# A nanobody against an HPt domain-containing protein

## The starting design

The starting design is a nanobody (VHH) directed at an HPt domain-containing protein from Monoglobus pectinilyticus. Every structure and binding outcome here is computed, not measured.

Target sequence: MTIIEFWDELGIDKDEVSARFVGNMDLAAKCTMKYIDDNTFNELQTAMAEQNYSGIEIAAHTLKGVAGNLGFSEIQKIGQRMVDNVRANIYDSLDEDFEKLKIEQKKVCELAKQL

Starting nanobody: QVQLVESGGGLVQAGGSLRLSCAVSGRTSSVSFLGWFRQAPGKEREFVAGILRLFGFTYVADSAKGRFTISRDNAKNSVYLQMDSLKPEDTALYYCAASNPFLDDENATVENFLYWGQGTQVTVSS

Backbone model:
């Protein structure tokens, strides 16, 4: 599976993401694989289990930034919402958001195994 | 806007070492690639080393490979160039530069960088 086919399957805006990489498709694929192998999602999961709100903010902020640059807009949106809520000391929706985030992350990771 | 401030330049004897620092401030979330360029008197700026800010992939020009190492500290929004085994040919004004797009060593050319520091002088005596 090519990176272009991967973007098509996820409904990602190919023109926008390709422009961020100056059309370098090999680099885009390498960065996508780095995202899949990165510990940030696991760090977020650990912080959620420990109710470590500072850790949740840090990990969610990192995850939304990287996901947004790769075109994973739903992950970016959920991550931003989690960051905003932690900064506002609003914790009661974090579990629901994290469950939604896990679903989106799994979808991306399973498809990325075919790159 | 993004601001870049270099430090760590100086005079060193051949075979010596220096560590350059680049502090990045302003709208740092828009920066995808950070690089070091150098310019010797009468020569064009040339790429030395670069790093993808979020992903950590590094690139080192052939002239510096094995001698220079680029690294980052995301907590301090800083990038470092460790320069070992310095030669008189490394004498130059060293610039930190930033690009919004993701780059690699093949397209890390001067025209792809929007933001530049003031430069820090490195002088290697024989």
């Amino acid at each position: 599976m090519t990176i272009i086919e991967f973007w098509d399957e996820l409904g990602i805006d190919k023109d926008e993401v390709s422009a961020r990489f100056v059309g370098n498709m090999d680099l885009a694929a390498k960065c996508t694989m780095k995202y899949i192998d990165d510990n940030t999602f696991n760090e977020l999961q650990t912080a959620m289990a420990e109710q470590n709100y500072s850790g949740i903010e840090i990990a969610a902020h990192t995850l939304k930034g990287v996901a947004g640059n790769l075109g994973f807009s739903e992950i970016q949106k959920i991550g931003q919402r989690m960051v905003d809520n932690v900064r506002a000391n609003i914790y009661d929706s974090l579990d629901e958001d994290f469950e939604k985030l896990k679903i989106e992350q799994k979808k991306v990771c399973e498809l990325a195994k075919q790159l | 806007q993004v601001q870049l401030v270099e430090s760590g330049g100086g005079l060193v004897q051949a075979g010596g070492s220096l560590r350059l620092s680049c502090a990045v401030s302003g709208r740092t979330s828009s920066v995808s690639f950070l690089g070091w360029f150098r310019q010797a008197p009468g020569k064009e700026r040339e790429f030395v080393a670069g790093i993808l800010r979020l992903f950590g992939f590094t690139y080192v020009a052939d002239s510096a490979k094995g001698r220079f190492t680029i690294s980052r500290d995301n907590a301090k929004n800083s990038v470092y160039l460790q320069m070992d085994s310095l030669k008189p040919e490394d004498t130059a004004l060293y610039y930190c530069a930033a690009s919004n797009p993701f780059l690699d060593d093949e397209n890390a050319t001067v025209e792809n960088f929007l933001y530049w520091g003031q430069g820090t002088q490195v002088t290697v005596s024989s």

Numbering runs sequentially along each chain, with no antibody scheme applied.

In CDR2, the binder's L54, F55 and F57 cover a helical patch formed by target K30, C31, K34, V66 and L70. In CDR3, P101 rests on target V22, and D104 hydrogen-bonds to target N24, both in a loop. F102 lies against target R20, F21 and N69 and makes a backbone-to-backbone hydrogen bond with R20.

All mutations are in the binder. Each variant is built on, and compared with, the best design so far, called the template.

## CDR3 at the target loop

Checked in silico, D104→L looks like a major downgrade. The variant has no reliable placement on the target. Leucine cannot reproduce aspartate's hydrogen bond to target N24, which suggests that this spot needs a polar group.

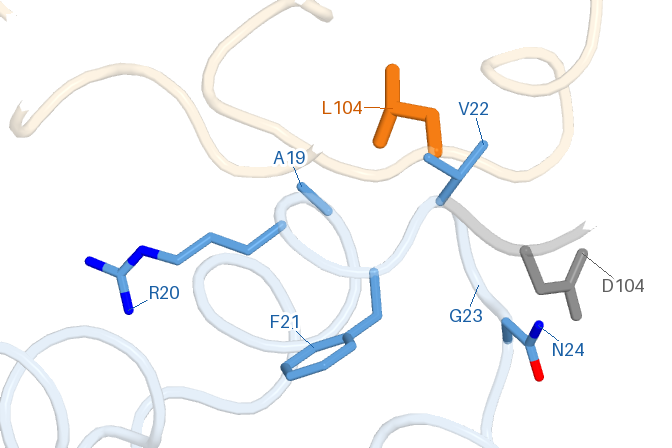
D104→L overlaid on the template's pose near target V22 and N24, with the old side chain gray, the new one orange and target residues blue. Dashes in these pictures mark polar contacts in a single prediction; the discussion ignores those that don't recur across predictions.

In the model, P101→L, D104→N and N107→T together make the binder stickier toward the target, and this variant becomes the template. L101 keeps proline's contact with target V22 and also reaches R20. T107 settles on V22, which asparagine only grazed, and binder L52 meets target L27. N104 merely brushes target N24 and L27. Added nonpolar contact may outweigh the lost hydrogen bond, though no single mutation can be credited.

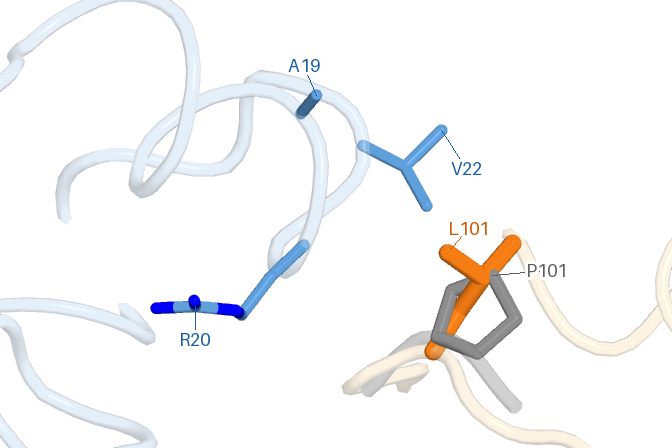
P101→L beside target A19, R20 and V22.

## CDR2 on the helices, and its CDR3 neighbors

Of the template and the variant with F57→L, Y59→W and L103→T, the template is the better predicted binder. L57 holds target K30 and K34 but gives up C31, which binder L54 picks up. W59 leans more firmly on target L27 than tyrosine did, while binder L52 leaves it. F55 trades target L70 for Y35 and D38, and position 103 stays peripheral. These mixed changes do not explain the decline.

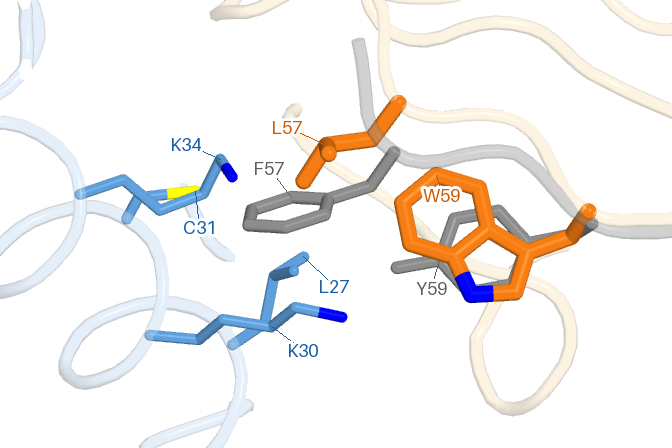
F57→L and Y59→W with target L27, K30, C31 and K34.

Against the target, F55→W, F102→Q and N104→D make for a much worse predicted binder. No dependable pose emerges. Aspartate at 104 worked in the starting design, so the other mutations are likelier causes. Tryptophan may crowd F55's site by target C31 and V66, and polar glutamine may sit poorly against target F21.

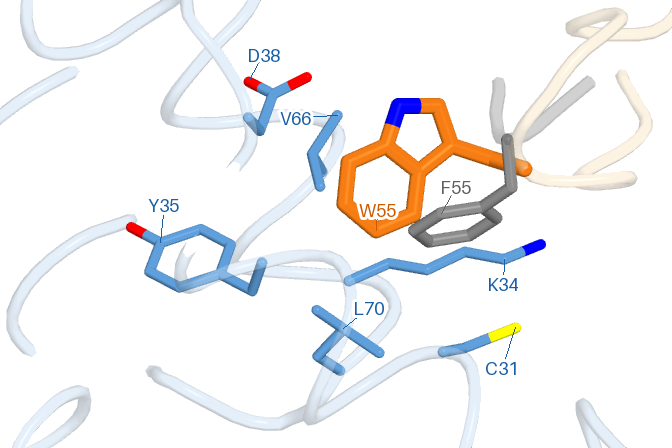
F55→W among target C31, K34, Y35, D38, V66 and L70.

Tested computationally, L34→Y, F57→L and L114→A look like an upgrade and are carried forward. Binder positions 34 and 114 make no lasting target contact before or after, so any effect is probably indirect. L57 again releases target C31. Binder L54 gains C31 and L70, and F55 gains Y35, while the L52 contact with target L27 and the T107 contact with V22 fade. F57→L also appeared in a losing variant, so its own contribution is uncertain.

In this new template, F55 also touches target D38, and N104 hydrogen-bonds to target N24 while resting on L27.

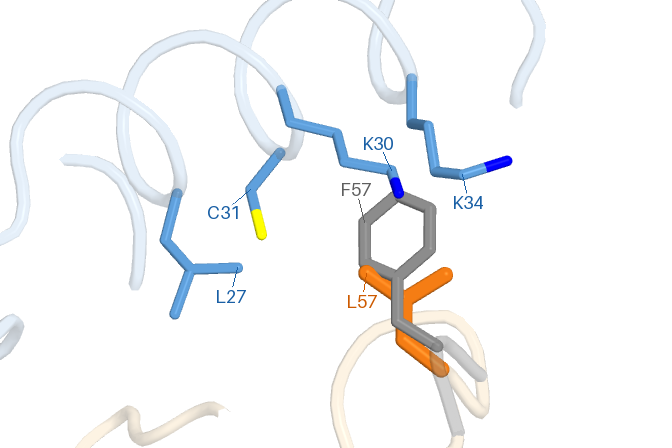
F57→L next to target L27, K30, C31 and K34.

The combination L54→W, L101→V and N104→Q leaves the modelled binder far less sticky. W54 keeps target V66 but exchanges C31 and L70 for G65 and N69, perhaps because the indole is too large for leucine's niche. V101 retains target R20 and V22, whereas Q104 loses the hydrogen bond to N24. Binder F55 also leaves target D38. A new hydrogen bond from binder S32 to target N69, and F102's contact with C31, do not compensate.

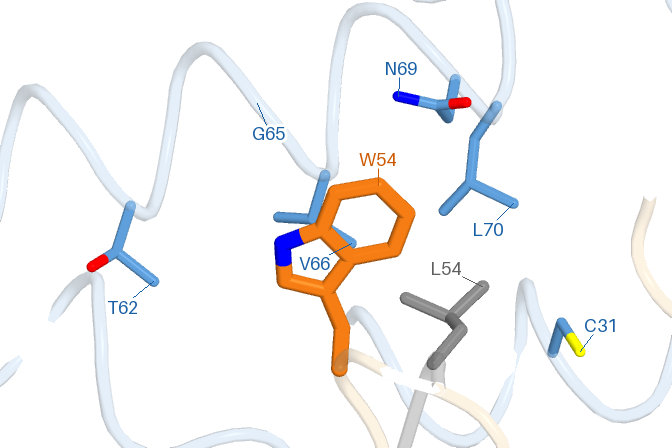
L54→W near target C31, G65, V66, N69 and L70.

Between the template and the variant with F55→L, L57→E and T107→V, the prediction strongly favors the template. E57 forms salt bridges with target K30 and K34, a sensible pairing of charges. However, L55 loses target Y35, D38 and V66, binder L54 loses C31, and N104 loses its hydrogen bond. V107 has no stable contact. Salt bridges to exposed lysines often yield little net energy, and here they seem unable to offset the losses.

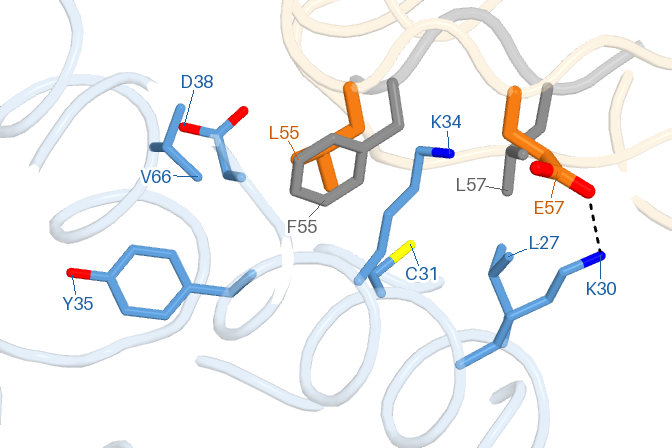
F55→L and L57→E with target K30, C31, K34, Y35, D38 and V66.

F55→Y, L57→Y and L103→V make for a worse binder in the calculation. Y55 hydrogen-bonds to the backbone of target Y35 but no longer lies against D38 or V66. Y57 keeps target K30 and loses K34, binder L54 comes off L70, and V103 stays marginal. The new hydrogen bond may be a poor exchange for that packing.

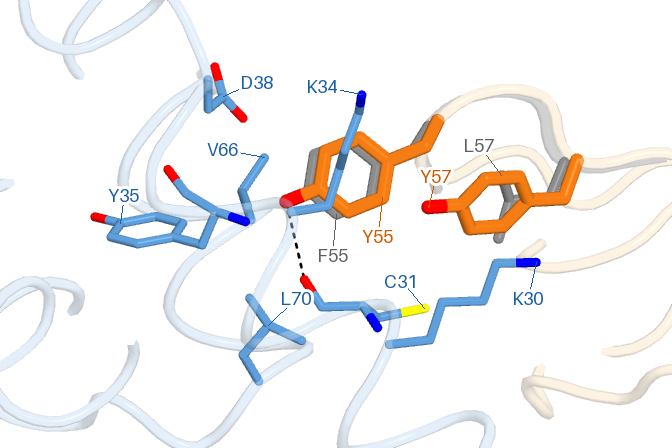
F55→Y and L57→Y facing target K30, C31, K34, Y35 and V66.

Checked in silico, L54→Y, F55→Y and L103→I look like a steep downgrade. Y54 retains only target V66, again suggesting that a large ring fits this niche badly. Y55 keeps most of phenylalanine's contacts but misses V66. I103 remains at the fringe, and the hydrogen bond from N104 to target N24 disappears.

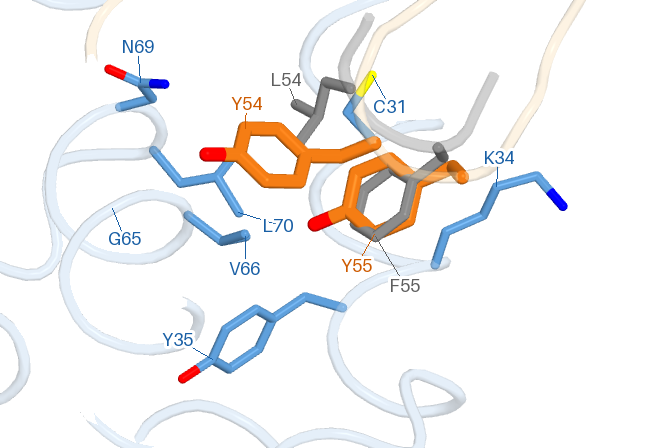
F55→Y and L54→Y by target C31, K34, Y35, V66 and L70.

## Positions 104 and 55

In the model, N104→Q alone renders the binder much less sticky. Asparagine hydrogen-bonds to target N24 and rests on L27, while glutamine only skims both. The amide is the same, so the extra methylene probably puts it out of register. This mutation could account for much of the decline in the earlier variant that carried it.

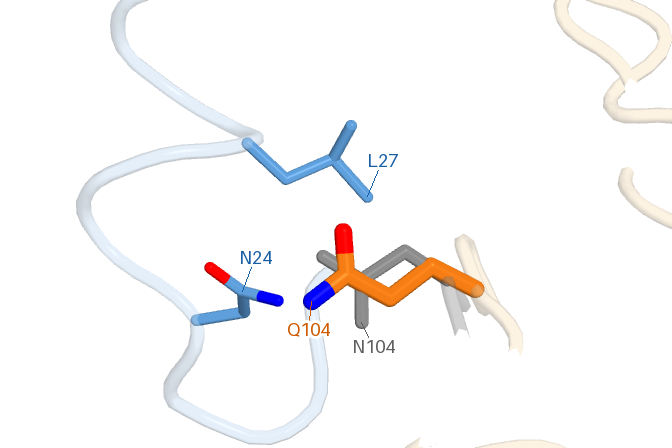
N104→Q beside target N24 and L27.

Of the template and the F55→L variant, the better computed binder is the template. Leucine still reaches target C31, K34 and V66, but not Y35 or D38. Neighboring L54 slips from target C31 and L70 toward G65, and binder F102 gains C31. The phenyl ring appears both to span the patch and to keep L54 seated.

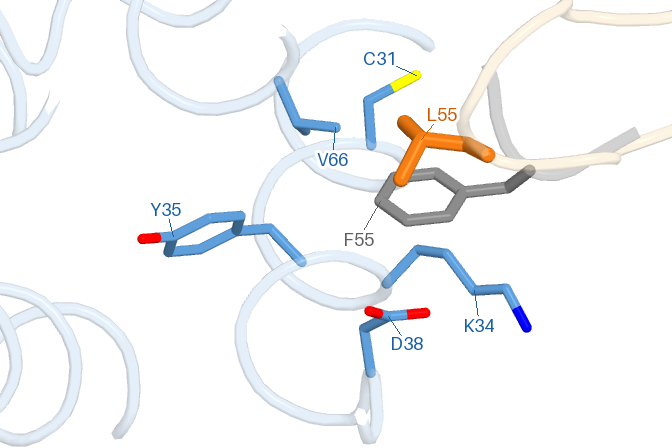
F55→L with target C31, K34, Y35, D38 and V66.

## Position 102 and the surrounding interface

Against the target, L101→T, F102→Y and L103→E make for a far worse predicted binder. The model finds no trustworthy pose. All these mutations add polarity to a hydrophobic stretch facing target R20, F21 and V22, and burying those groups may be costly. Their separate effects are unknown.

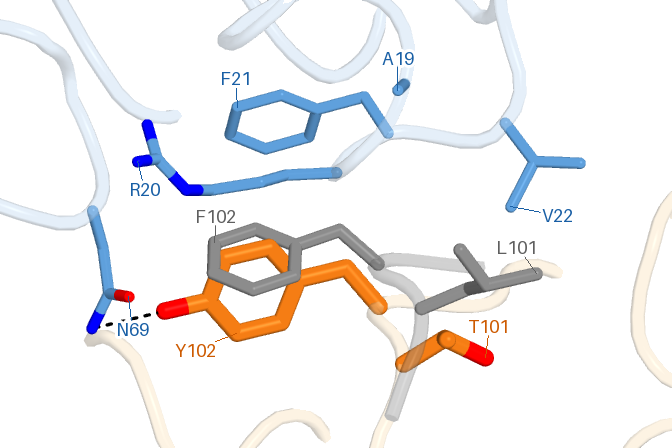
F102→Y and L101→T near target R20, F21, V22 and N69.

Evaluated computationally, F102→L looks like an upgrade and enters the template. Leucine preserves the backbone hydrogen bond to target R20 and the contacts with R20, F21 and N69. Binder T107 now also rests on target N24. The smaller side chain may let CDR3 settle more comfortably, although the nearly identical contacts leave the reason open.

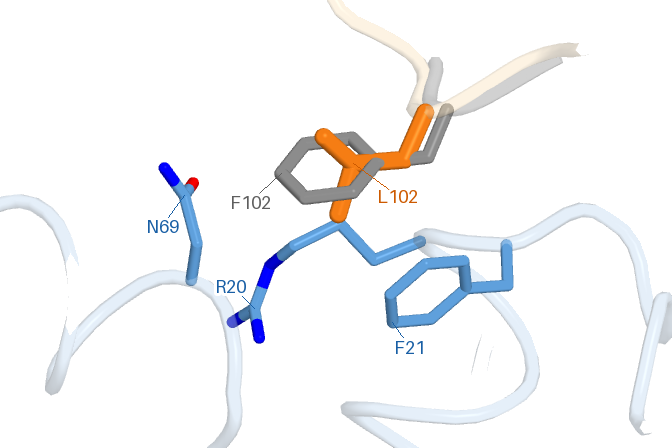
F102→L against target R20, F21 and N69.

With F55→Q, L102→F and N112→H, the modelled binder is far less sticky. It also adopts a different pose. Q55 abandons the patch around target C31 and only grazes H61 and K64. F102 moves to target H61 and G65, its backbone bonding to N69 instead of R20, and H112 lands on target L27. Earlier templates held the original pose with F102, so losing the hydrophobic anchor at 55 is a plausible cause.

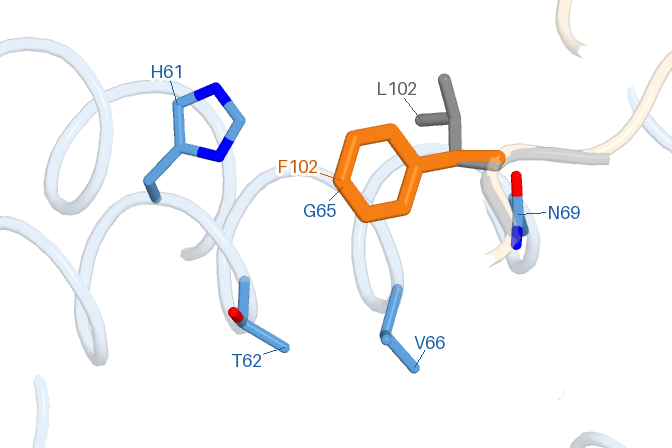
L102→F, with the template overlaid on the variant's pose, near target H61, G65, V66 and N69.

Set against the variant with L57→M, L102→F and N112→R, the template is predicted to bind better. M57 touches target K34 as leucine does, F102 keeps L102's contacts, and R112 lies on target V22, which asparagine only brushed. The contacts show no clear defect, but the result agrees with the preference for leucine at 102.

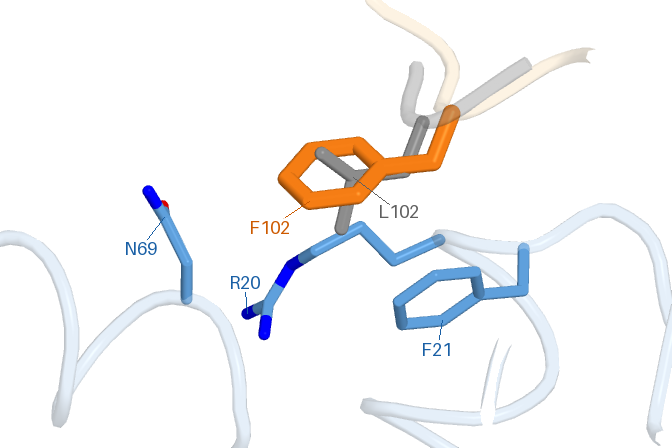
L102→F beside target R20, F21 and N69.

## What the target wants

The best design overall is the F102→L variant, which carries L34→Y, F57→L, P101→L, F102→L, D104→N, N107→T and L114→A. It is predicted to bind far better than the starting design, with a confidently modelled interface.

Final nanobody: QVQLVESGGGLVQAGGSLRLSCAVSGRTSSVSFYGWFRQAPGKEREFVAGILRLFGLTYVADSAKGRFTISRDNAKNSVYLQMDSLKPEDTALYYCAASNLLLNDETATVENFAYWGQGTQVTVSS

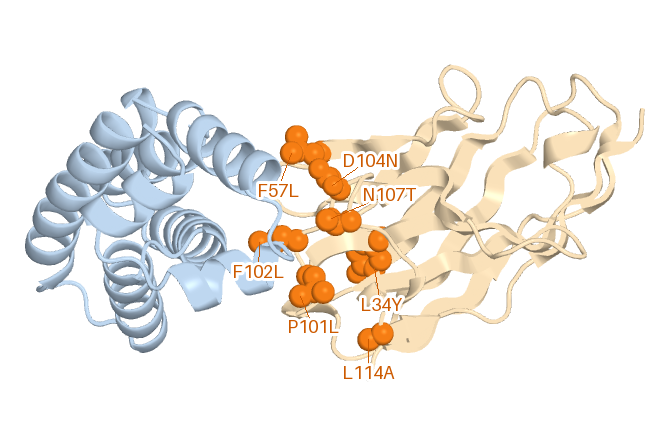
The final complex, with the target pale blue, the binder pale orange and side chains that differ from the start as orange spheres.

In CDR2, the predictions favor phenylalanine at 55, spanning target C31, K34, Y35, D38 and V66, with leucine at 54 against C31 and V66. Leucine at 57 is compatible with covering target K34.

In CDR3, they favor leucine at 102, against target F21 and with its backbone bonded to R20, and a short polar side chain at 104 that can reach target N24. Leucine at 101 and threonine at 107 also suit this region, although they were introduced only in combination.

The predictions argue against glutamine or leucine at 104 and against shrinking F55 to leucine. Combined mutations also caution against large aromatics at 54, tryptophan or polar groups at 55, and added polarity at 101–103. New salt bridges or hydrogen bonds are not expected to help when they come at the cost of the existing fit.